Student: What is the target?

Tutor: An acyl carrier protein from an unclassified Nonomuraea, possibly one domain of a larger protein. The site is a largely acidic patch of helices and loops with some hydrophobic side chains. All structures and changes in binding here are predicted, not measured.

Student: The target sequence is MTDDQITDVLRGHCARVLGVSPAQIGPHTDLREELDADSLDFAELHAVVEDEWGTFADDRLQRVRTVADMAAVIRRHLTAVGG

The starting binder, an antibody Fv, is VH: QVQLVQSGAEVKKPGSSVKVSCKASGGSISRSRISWVRQAPGQGLEWMGWIFAAYDATNYAQKFQGRVIITADESSNTAYMELNSLKSEDTAVYYCAKRLRIYDSDSPYSHYGTLDIWGQGTMVTVSS VL: DIVLTQTPLSLPVSLGDQASISCRSSQSLLGFLGSARLHWYLQKPGQSPKLLIYKVSNRASGVPDRFSGSGSGTDFTLKISRVEAEDLGVYFCSQRLLGHKITFGAGTKLELK

Computed backbone of the complex, before any changes:
Amino acid sequence: MTDDQITDVLRGHCARVLGVSPAQIGPHTDLREELDADSLDFAELHAVVEDEWGTFADDRLQRVRTVADMAAVIRRHLTAVGG
Amino acid sequence: QVQLVQSGAEVKKPGSSVKVSCKASGGSISRSRISWVRQAPGQGLEWMGWIFAAYDATNYAQKFQGRVIITADESSNTAYMELNSLKSEDTAVYYCAKRLRIYDSDSPYSHYGTLDIWGQGTMVTVSS
Amino acid sequence: DIVLTQTPLSLPVSLGDQASISCRSSQSLLGFLGSARLHWYLQKPGQSPKLLIYKVSNRASGVPDRFSGSGSGTDFTLKISRVEAEDLGVYFCSQRLLGHKITFGAGTKLELK
């Protein structure tokens, strides 16, 4: 998948989890401060990311704040597992 | 110390509308979801929907879709719930409520969003 | 939509009794999110609901340790080891769903015999 495709998939999932429009989520939108995300929201997103791109070894996804941050974690993961 | 204070009780006729207000103090309503929950006499709680004022975004329970309108006025820090085409079964106490941090463990990963701050409730009676 | 079914709807007790209230979900809440999404509220007469137990088993601030929550999957239980007068009221289970939607059980009224 391209970086744009990863970001678009993530925006769609964030929008569904948070109940807002994908248009309201930019790559640098702070999900906690701007969209009122909490630990349950990040746990839902973690599960979705693992369904899409495989299991991660640690909890780095739960410390991210933006879609761009999540995309970076995913790209690093895919590179590490042989991609 | 976030508090939610609601408007007073109302008596309405069938077919009319009601608009209940919920004023917040101790925090802005702009970047948090304000939910509305009702309770008919002797019955359980029903979630009606929420508003996220910063984005003018709403989410309504299917049962109320088409009859409920939830709005907010950021300048007065007040949310509103309007219910149209009232019937006698709409007689209930209407609450506004919001997530604040629930009583925690000390970990950010234990902060699951649930309604922790509730208004005092507004009795709406629909009768002929 | 997920339906939460509480049993019993009415639970008559004497003070000092143990009490047990069940909440069953129409879909499994199992998984790393499932058990974390089930909460309990107590509504005393004439009051707004108050959070009692969050994430299945965690007591909210000021909640006595005679209250305990348990369960997983579709079946959840709230227990009171020794009922006191201040525990009387209606107990609701609740779940937050995707899109920050919320559902409640129908409630269980804990009342004196």

Tutor: Numbering is sequential along each chain. Binder residues are called heavy or light, and all others belong to the target.

Student: Is the heavy S32A variant predicted to bind more tightly than the starting design?

Tutor: No, about as tightly. In CDR-H1, serine and alanine both only graze Asp36, so the hydroxyl seems to add little. The starting design remains the running best.

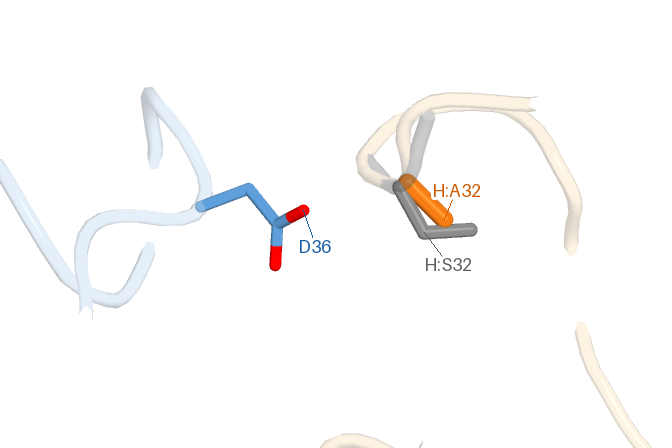
Heavy S32A beside Asp36, with the old side chain gray, the new one orange and target residues blue. Only one of the repeated predictions is pictured each time, with dashes for its possible hydrogen bonds; the description keeps to bonds found in a majority of the models.

Student: Weaker or stronger in the prediction: the binder with light L98K?

Tutor: Much weaker. Light Leu98, in CDR-L3, rests against Val17 and Glu44. With lysine, the binder cannot be placed reliably. A positive charge might seem to suit Glu44, but the leucine's hydrophobic fit against Val17 probably matters more.

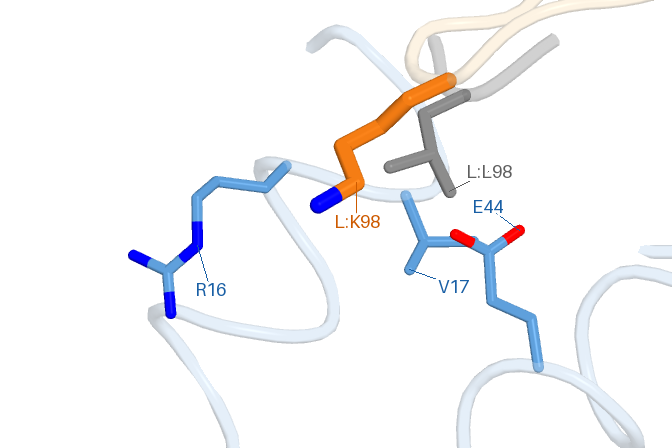
Light L98K with Arg16, Val17 and Glu44.

Student: Predicted gain, loss or no change from heavy S110T, heavy Y112K and light L98V together?

Tutor: Loss. In CDR-H3, position 110 holds no steady contact either way, and lysine gives up heavy Tyr112's contact with Ser39. The shorter light Val98 touches Arg16 instead of Val17 and Glu44. Heavy Arg31 also lets go of Glu34, and new contacts, including a salt bridge from heavy Arg101 to Glu33, apparently fail to compensate. No single substitution can be blamed.

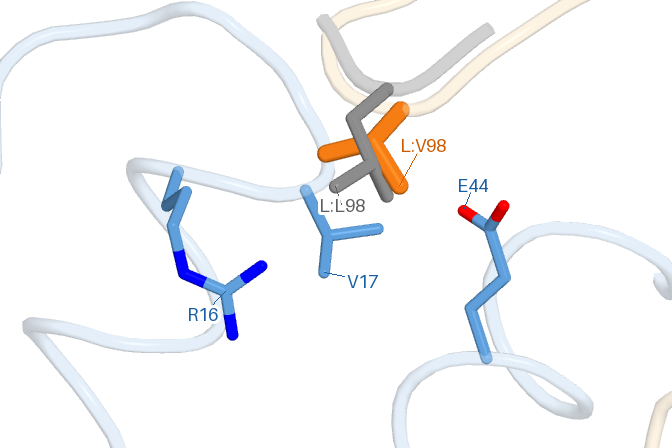
Light L98V with Arg16, Val17 and Glu44.

Student: What does light F32I do to the predicted affinity?

Tutor: Nothing meaningful. The CDR-L1 phenylalanine lies against Ala43 and His46, while isoleucine meets Glu44, and heavy Arg31 loses its packing against Glu34. An aromatic ring seems optional here, though the running best keeps it.

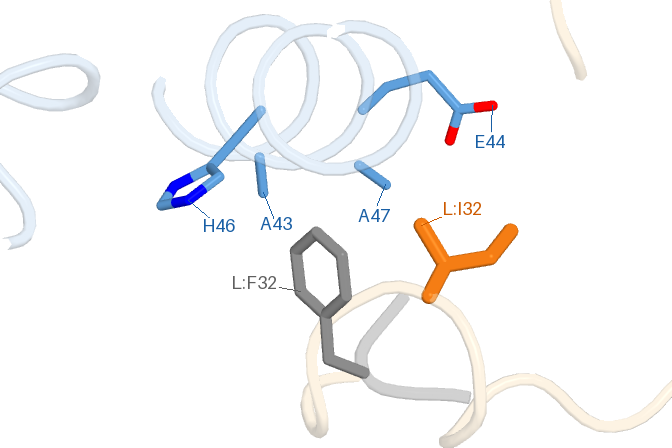
Light F32I with Ala43, Glu44, His46 and Ala47.

Student: Does the variant with heavy R31H, heavy F52H and light G99L bind more tightly in the model?

Tutor: No, far less tightly, and its placement is uncertain. Originally, heavy Arg31 hydrogen-bonds to the Glu34 backbone, heavy Phe52 in CDR-H2 covers Leu35 and Asp36, and light Gly99 bonds backbone to backbone with Arg16 and Val17. Histidine is shorter than arginine and more polar than phenylalanine, and leucine restricts a backbone more than glycine. Any of these could contribute.

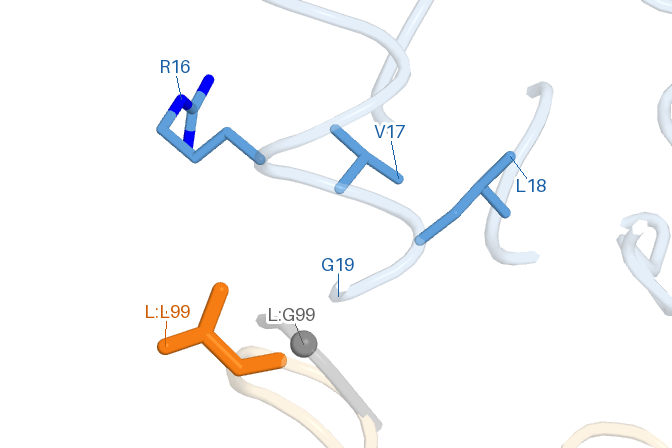
Light G99L with Arg16, Val17, Leu18 and Gly19.

Student: Is the binder with heavy W50L predicted to be weaker or stronger?

Tutor: Weaker. Heavy Trp50, in CDR-H2, lies against Gly19. Glycine has no side chain, so a broad ring can approach its backbone closely. Leucine probably cannot cover that surface as well, although the variant's position is too uncertain to confirm it.

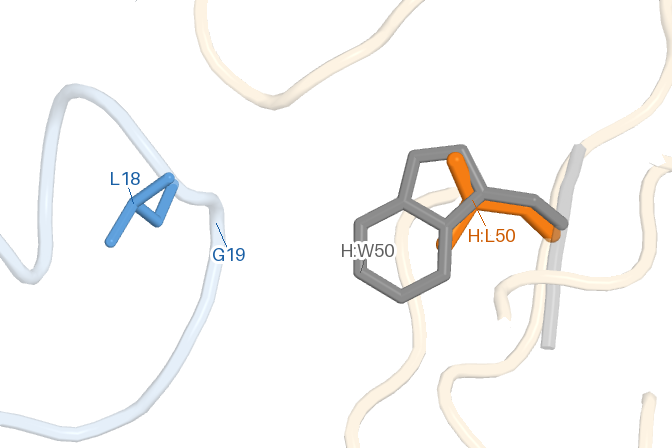
Heavy W50L with Leu18 and Gly19.

Student: Gain, loss or no change expected from heavy Y55M, light L33H and light G99L?

Tutor: Loss. In CDR-H2, methionine preserves heavy Tyr55's contacts with Gln24 and Leu35 and adds Val20, but lacks the hydrogen bond to the Glu34 backbone. Heavy Arg31 loses Glu34 too. In CDR-L1, histidine drops light Leu33's contact with Ala43. Light Leu99 touches Arg16 and Gly19 and keeps the backbone bond to Arg16, but not to Val17. The cost may be shared among them.

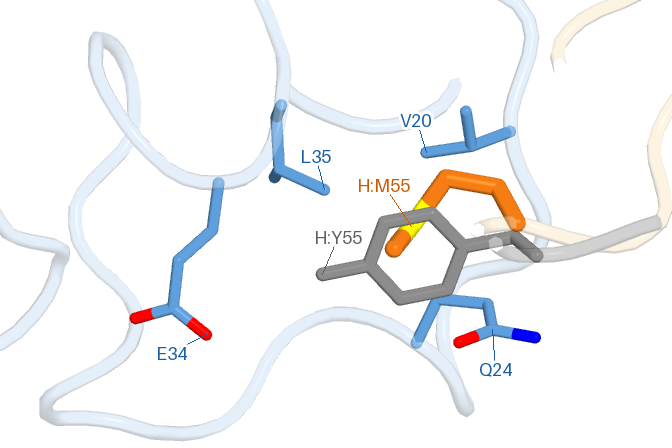
Heavy Y55M with Val20, Gln24, Glu34 and Leu35.

Student: What does heavy S110D do to the computed affinity?

Tutor: Raises it. The serine has no steady contact, whereas aspartate forms a salt bridge with Arg32 and hydrogen-bonds to the side chain and backbone of Ser39. Even an acidic target can apparently reward a carboxylate that reaches suitable local partners. This design becomes the running best.

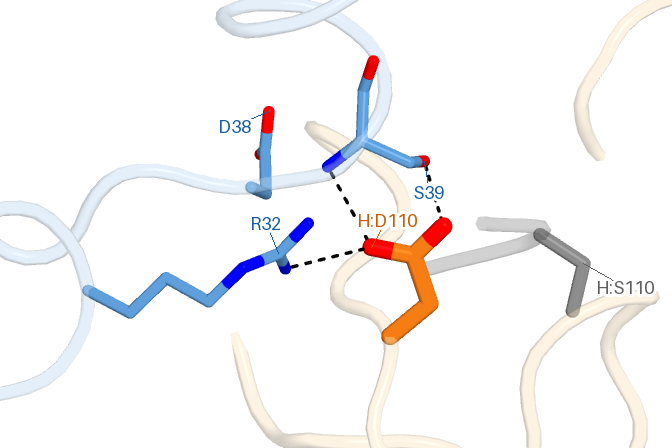
Heavy S110D with Arg32, Asp38 and Ser39, the old binder laid onto the new pose.

Student: Is the heavy G113S variant expected to bind more tightly than the running best?

Tutor: Yes, more tightly. This CDR-H3 glycine offers only a backbone hydrogen bond to Asp38. Serine hydrogen-bonds to Asp38 and Ser39 and touches Leu40, and light Lys55 gains a bond to Ser39. A small polar side chain seems to fit well, even though heavy Asp110 loses its salt bridge to Arg32. The substitution is carried forward.

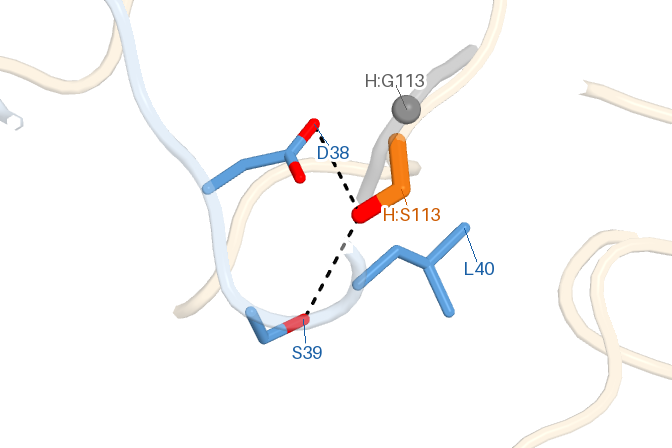
Heavy G113S with Asp38, Ser39 and Leu40.

Student: Weaker or stronger, as modelled, with heavy Y109D?

Tutor: Neither. This CDR-H3 tyrosine has no steady contact, and aspartate just brushes Ser39. Heavy Arg101 gains bonds to Asp36 and the Arg32 backbone, while light Leu33 loses Gln62. Unlike its neighbour at 110, this carboxylate finds no firm partner, and tyrosine stays.

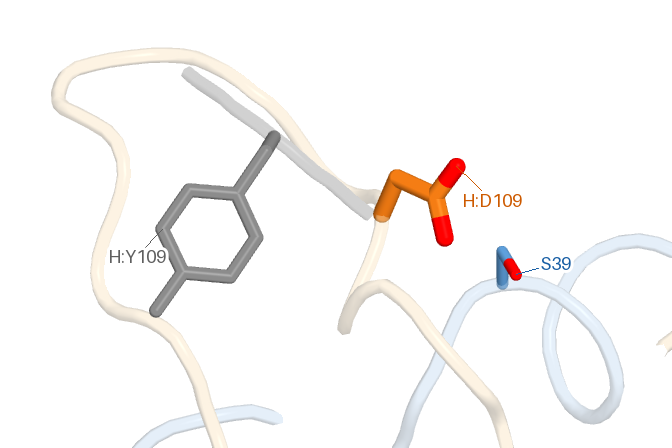
Heavy Y109D with Ser39, the old binder laid onto the new pose.

Student: Predicted gain, loss or no change from heavy R33M?

Tutor: A large loss. Heavy Arg33, in CDR-H1, forms a salt bridge with Asp36 and hydrogen-bonds to the backbones of Leu18 and Leu35. Methionine is long but has neither the charge nor the side-chain donors, which likely explains why no dependable binding arrangement emerges.

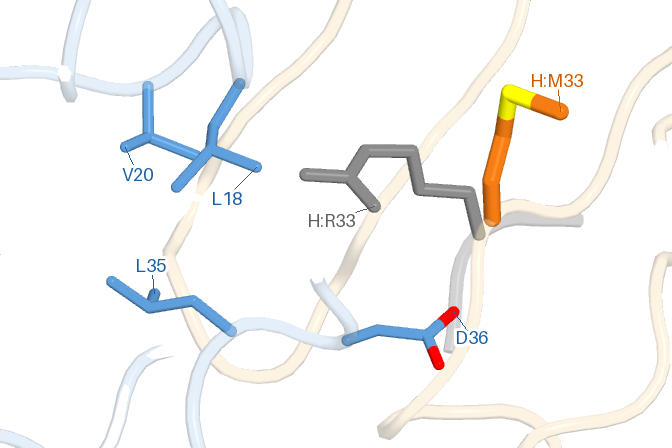
Heavy R33M with Leu18, Val20, Leu35 and Asp36, the variant laid onto the earlier design's pose.

Student: What do heavy F52L, H111F and Y112R together do to the predicted affinity?

Tutor: They raise it. Leucine keeps the contact with Leu35 but leaves Asp36, and heavy Arg33 gains hydrogen bonds to Asp36 involving backbone atoms. Heavy Tyr55 now bonds to Glu34's side chain instead of its backbone, while heavy Arg31 loses its bond there and light Phe32 loses His46. At this stage, neither old nor new residues at 111 and 112 touch the target steadily. The smaller leucine may let heavy Arg33 settle closer, or the added charge may suit the acidic surface, but the credit cannot be divided. All three enter the running best.

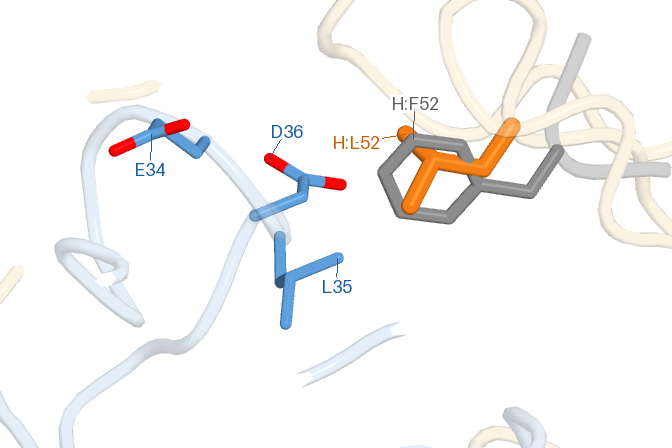
Heavy F52L with Glu34, Leu35 and Asp36.

Student: Does the light R96T variant bind more tightly in the prediction?

Tutor: No, far less tightly. From CDR-L3, light Arg96 makes salt bridges to Asp38 and Asp41 and leans against Leu40. Threonine is short and neutral, so it presumably leaves those carboxylates without their shared partner. The model finds no trustworthy placement for it.

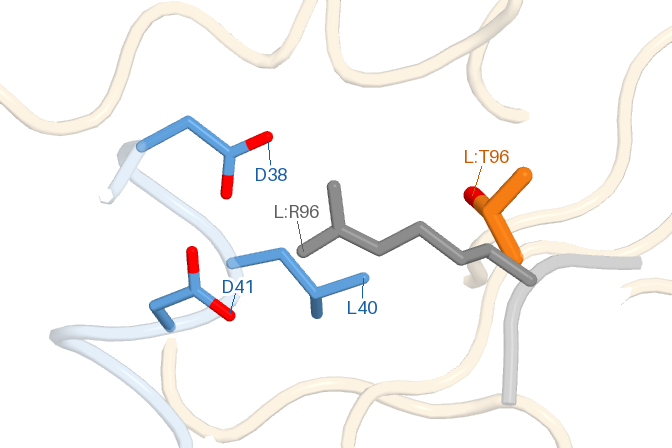
Light R96T with Asp38, Leu40 and Asp41, the variant laid onto the earlier design's pose.

Student: Should we expect a weaker or stronger binder with heavy A53P?

Tutor: Neither. Alanine and proline both lack steady target contact, and CDR-H2 seems to tolerate the stiffer backbone without benefiting. Alanine stays.

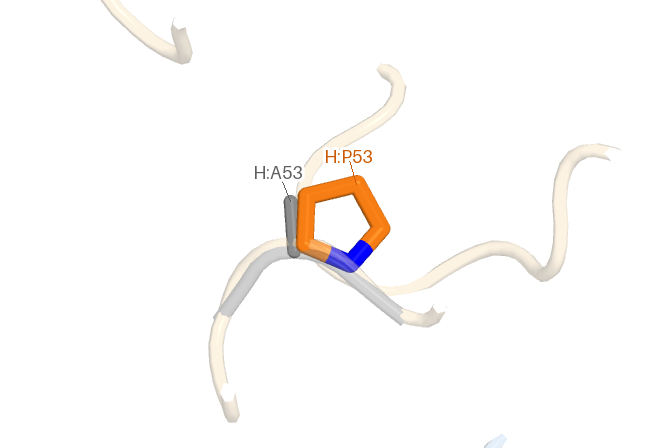
Heavy A53P, with no target residue close enough to draw.

Student: Computed gain, loss or no change from heavy Y103F?

Tutor: No real change. In CDR-H3, tyrosine lies against Arg32 and phenylalanine against Glu33, while light Leu33 picks up Glu44. The hydroxyl looks dispensable, but the running best is unchanged.

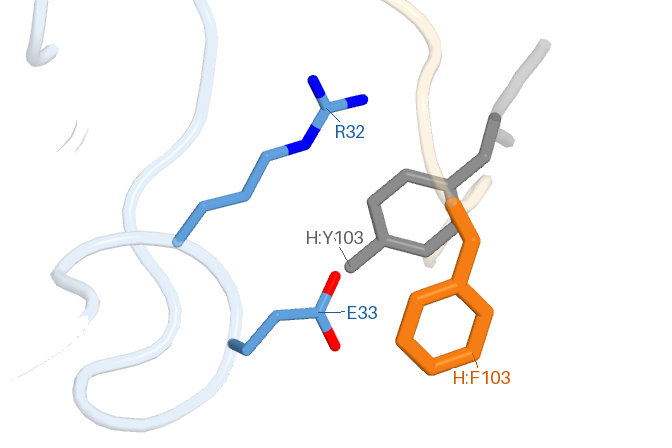
Heavy Y103F with Arg32 and Glu33.

Student: What do heavy R33V, heavy D56E and light L98D do to the modelled affinity?

Tutor: They lower it sharply, leaving the complex poorly defined. Valine cannot reproduce heavy Arg33's bonds to Leu18, Leu35 and Asp36. Light Asp98 would bring a negative charge to where leucine meets Val17 and Glu44. Heavy Asp56, in CDR-H2, only skims Gln24. The result fits the earlier single substitutions at heavy 33 and light 98, though it isolates none of the three.

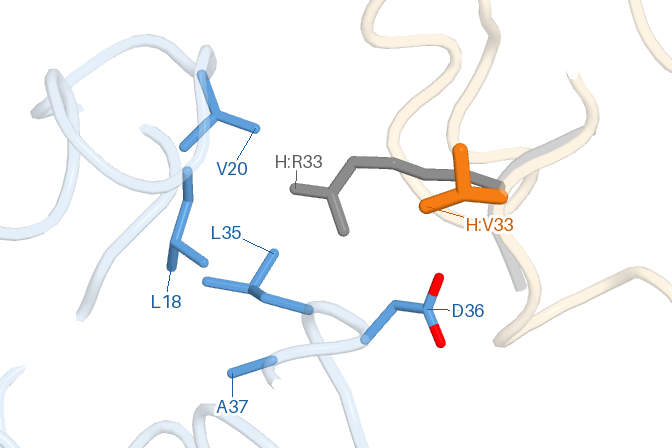
Heavy R33V with Leu18, Val20, Leu35, Asp36 and Ala37, the variant laid onto the earlier design's pose.

Student: Is the variant with heavy R101H, Y103N and S113N predicted to bind more tightly?

Tutor: No, much less tightly. Heavy Arg101 pairs with Glu33 and Asp36 and bonds to the Arg32 backbone, and heavy Tyr103 rests on Arg32. Neither replacement holds a steady contact. Heavy Asn113 trades serine's present contact, with Leu40, for a backbone bond to Asp38. Heavy Arg99 also loses its hold on Asp38 and the Asp36 backbone, suggesting that together they unsettle CDR-H3 more widely.

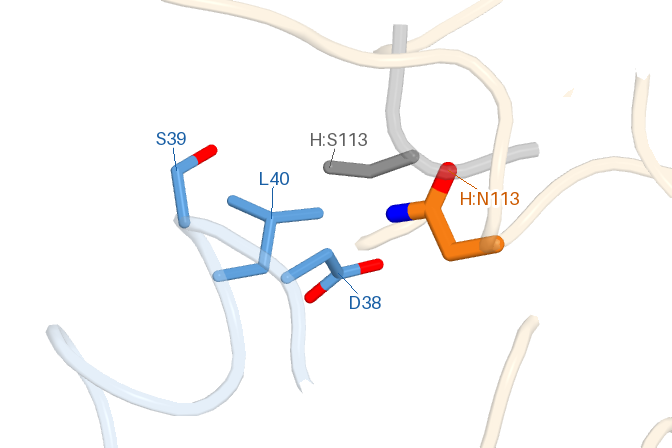
Heavy S113N with Asp38, Ser39 and Leu40.

Student: Weaker or stronger in the prediction with heavy R101K?

Tutor: Neither. Lysine keeps the salt bridge to Asp36 but gives up Glu33 and the Arg32 backbone. Meanwhile, light Lys55 touches Leu40, and heavy Asp110 no longer sits close to the like-charged Asp38. These shifts may balance, or a positive charge at Asp36 may be enough. Arginine stays.

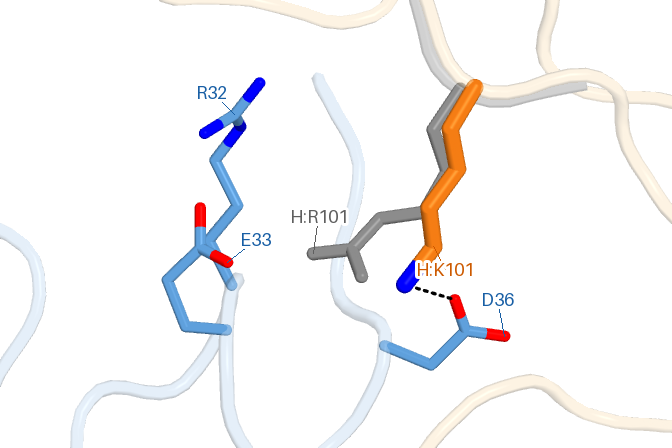
Heavy R101K with Arg32, Glu33 and Asp36.

Student: Which design is best overall?

Tutor: The one with heavy F52L, S110D, H111F, Y112R and G113S, and the original light chain. It is predicted to bind far better than the start, with a confidently modelled interface. Its sequence is VH: QVQLVQSGAEVKKPGSSVKVSCKASGGSISRSRISWVRQAPGQGLEWMGWILAAYDATNYAQKFQGRVIITADESSNTAYMELNSLKSEDTAVYYCAKRLRIYDSDSPYDFRSTLDIWGQGTMVTVSS VL: DIVLTQTPLSLPVSLGDQASISCRSSQSLLGFLGSARLHWYLQKPGQSPKLLIYKVSNRASGVPDRFSGSGSGTDFTLKISRVEAEDLGVYFCSQRLLGHKITFGAGTKLELK

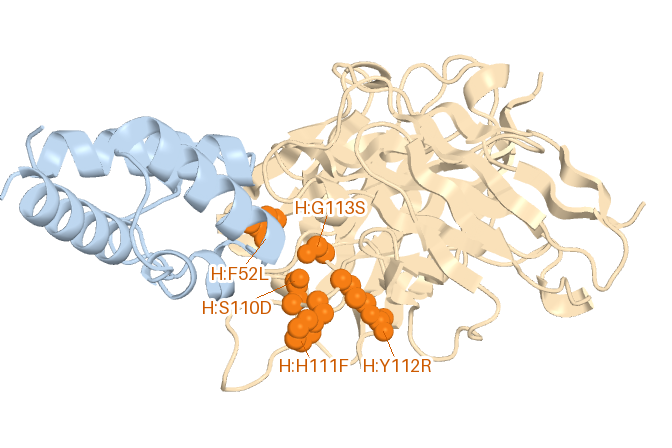
The whole final complex, with the target pale blue, the binder pale orange and side chains that differ from the start as orange spheres.

Student: So what does this target want from a binder?

Tutor: The predictions favor long, positive side chains facing its aspartates, most clearly heavy Arg33 at Asp36 and light Arg96 at Asp38 and Asp41. Heavy Arg99, arginine or lysine at heavy 101, and light Arg37 at Glu44 extend that pattern. Around these charges, they favor heavy Trp50's broad ring over Gly19 and light Leu98's hydrophobic side chain against Val17.

Near Ser39, they favor short polar residues, aspartate at heavy 110 and serine at heavy 113, although the aspartate ends up near Asp38's like charge and their contacts shift between designs. Heavy Leu52, Phe111 and Arg112 are supported only as a set, while heavy 32, 53 and 109 and light 32 tolerate the substitutions tried. The predictions argue against neutralizing heavy Arg33 or light Arg96, shrinking heavy Trp50, putting a charge at light 98, or replacing heavy Arg101, Tyr103 and Ser113 together with residues that abandon their contacts.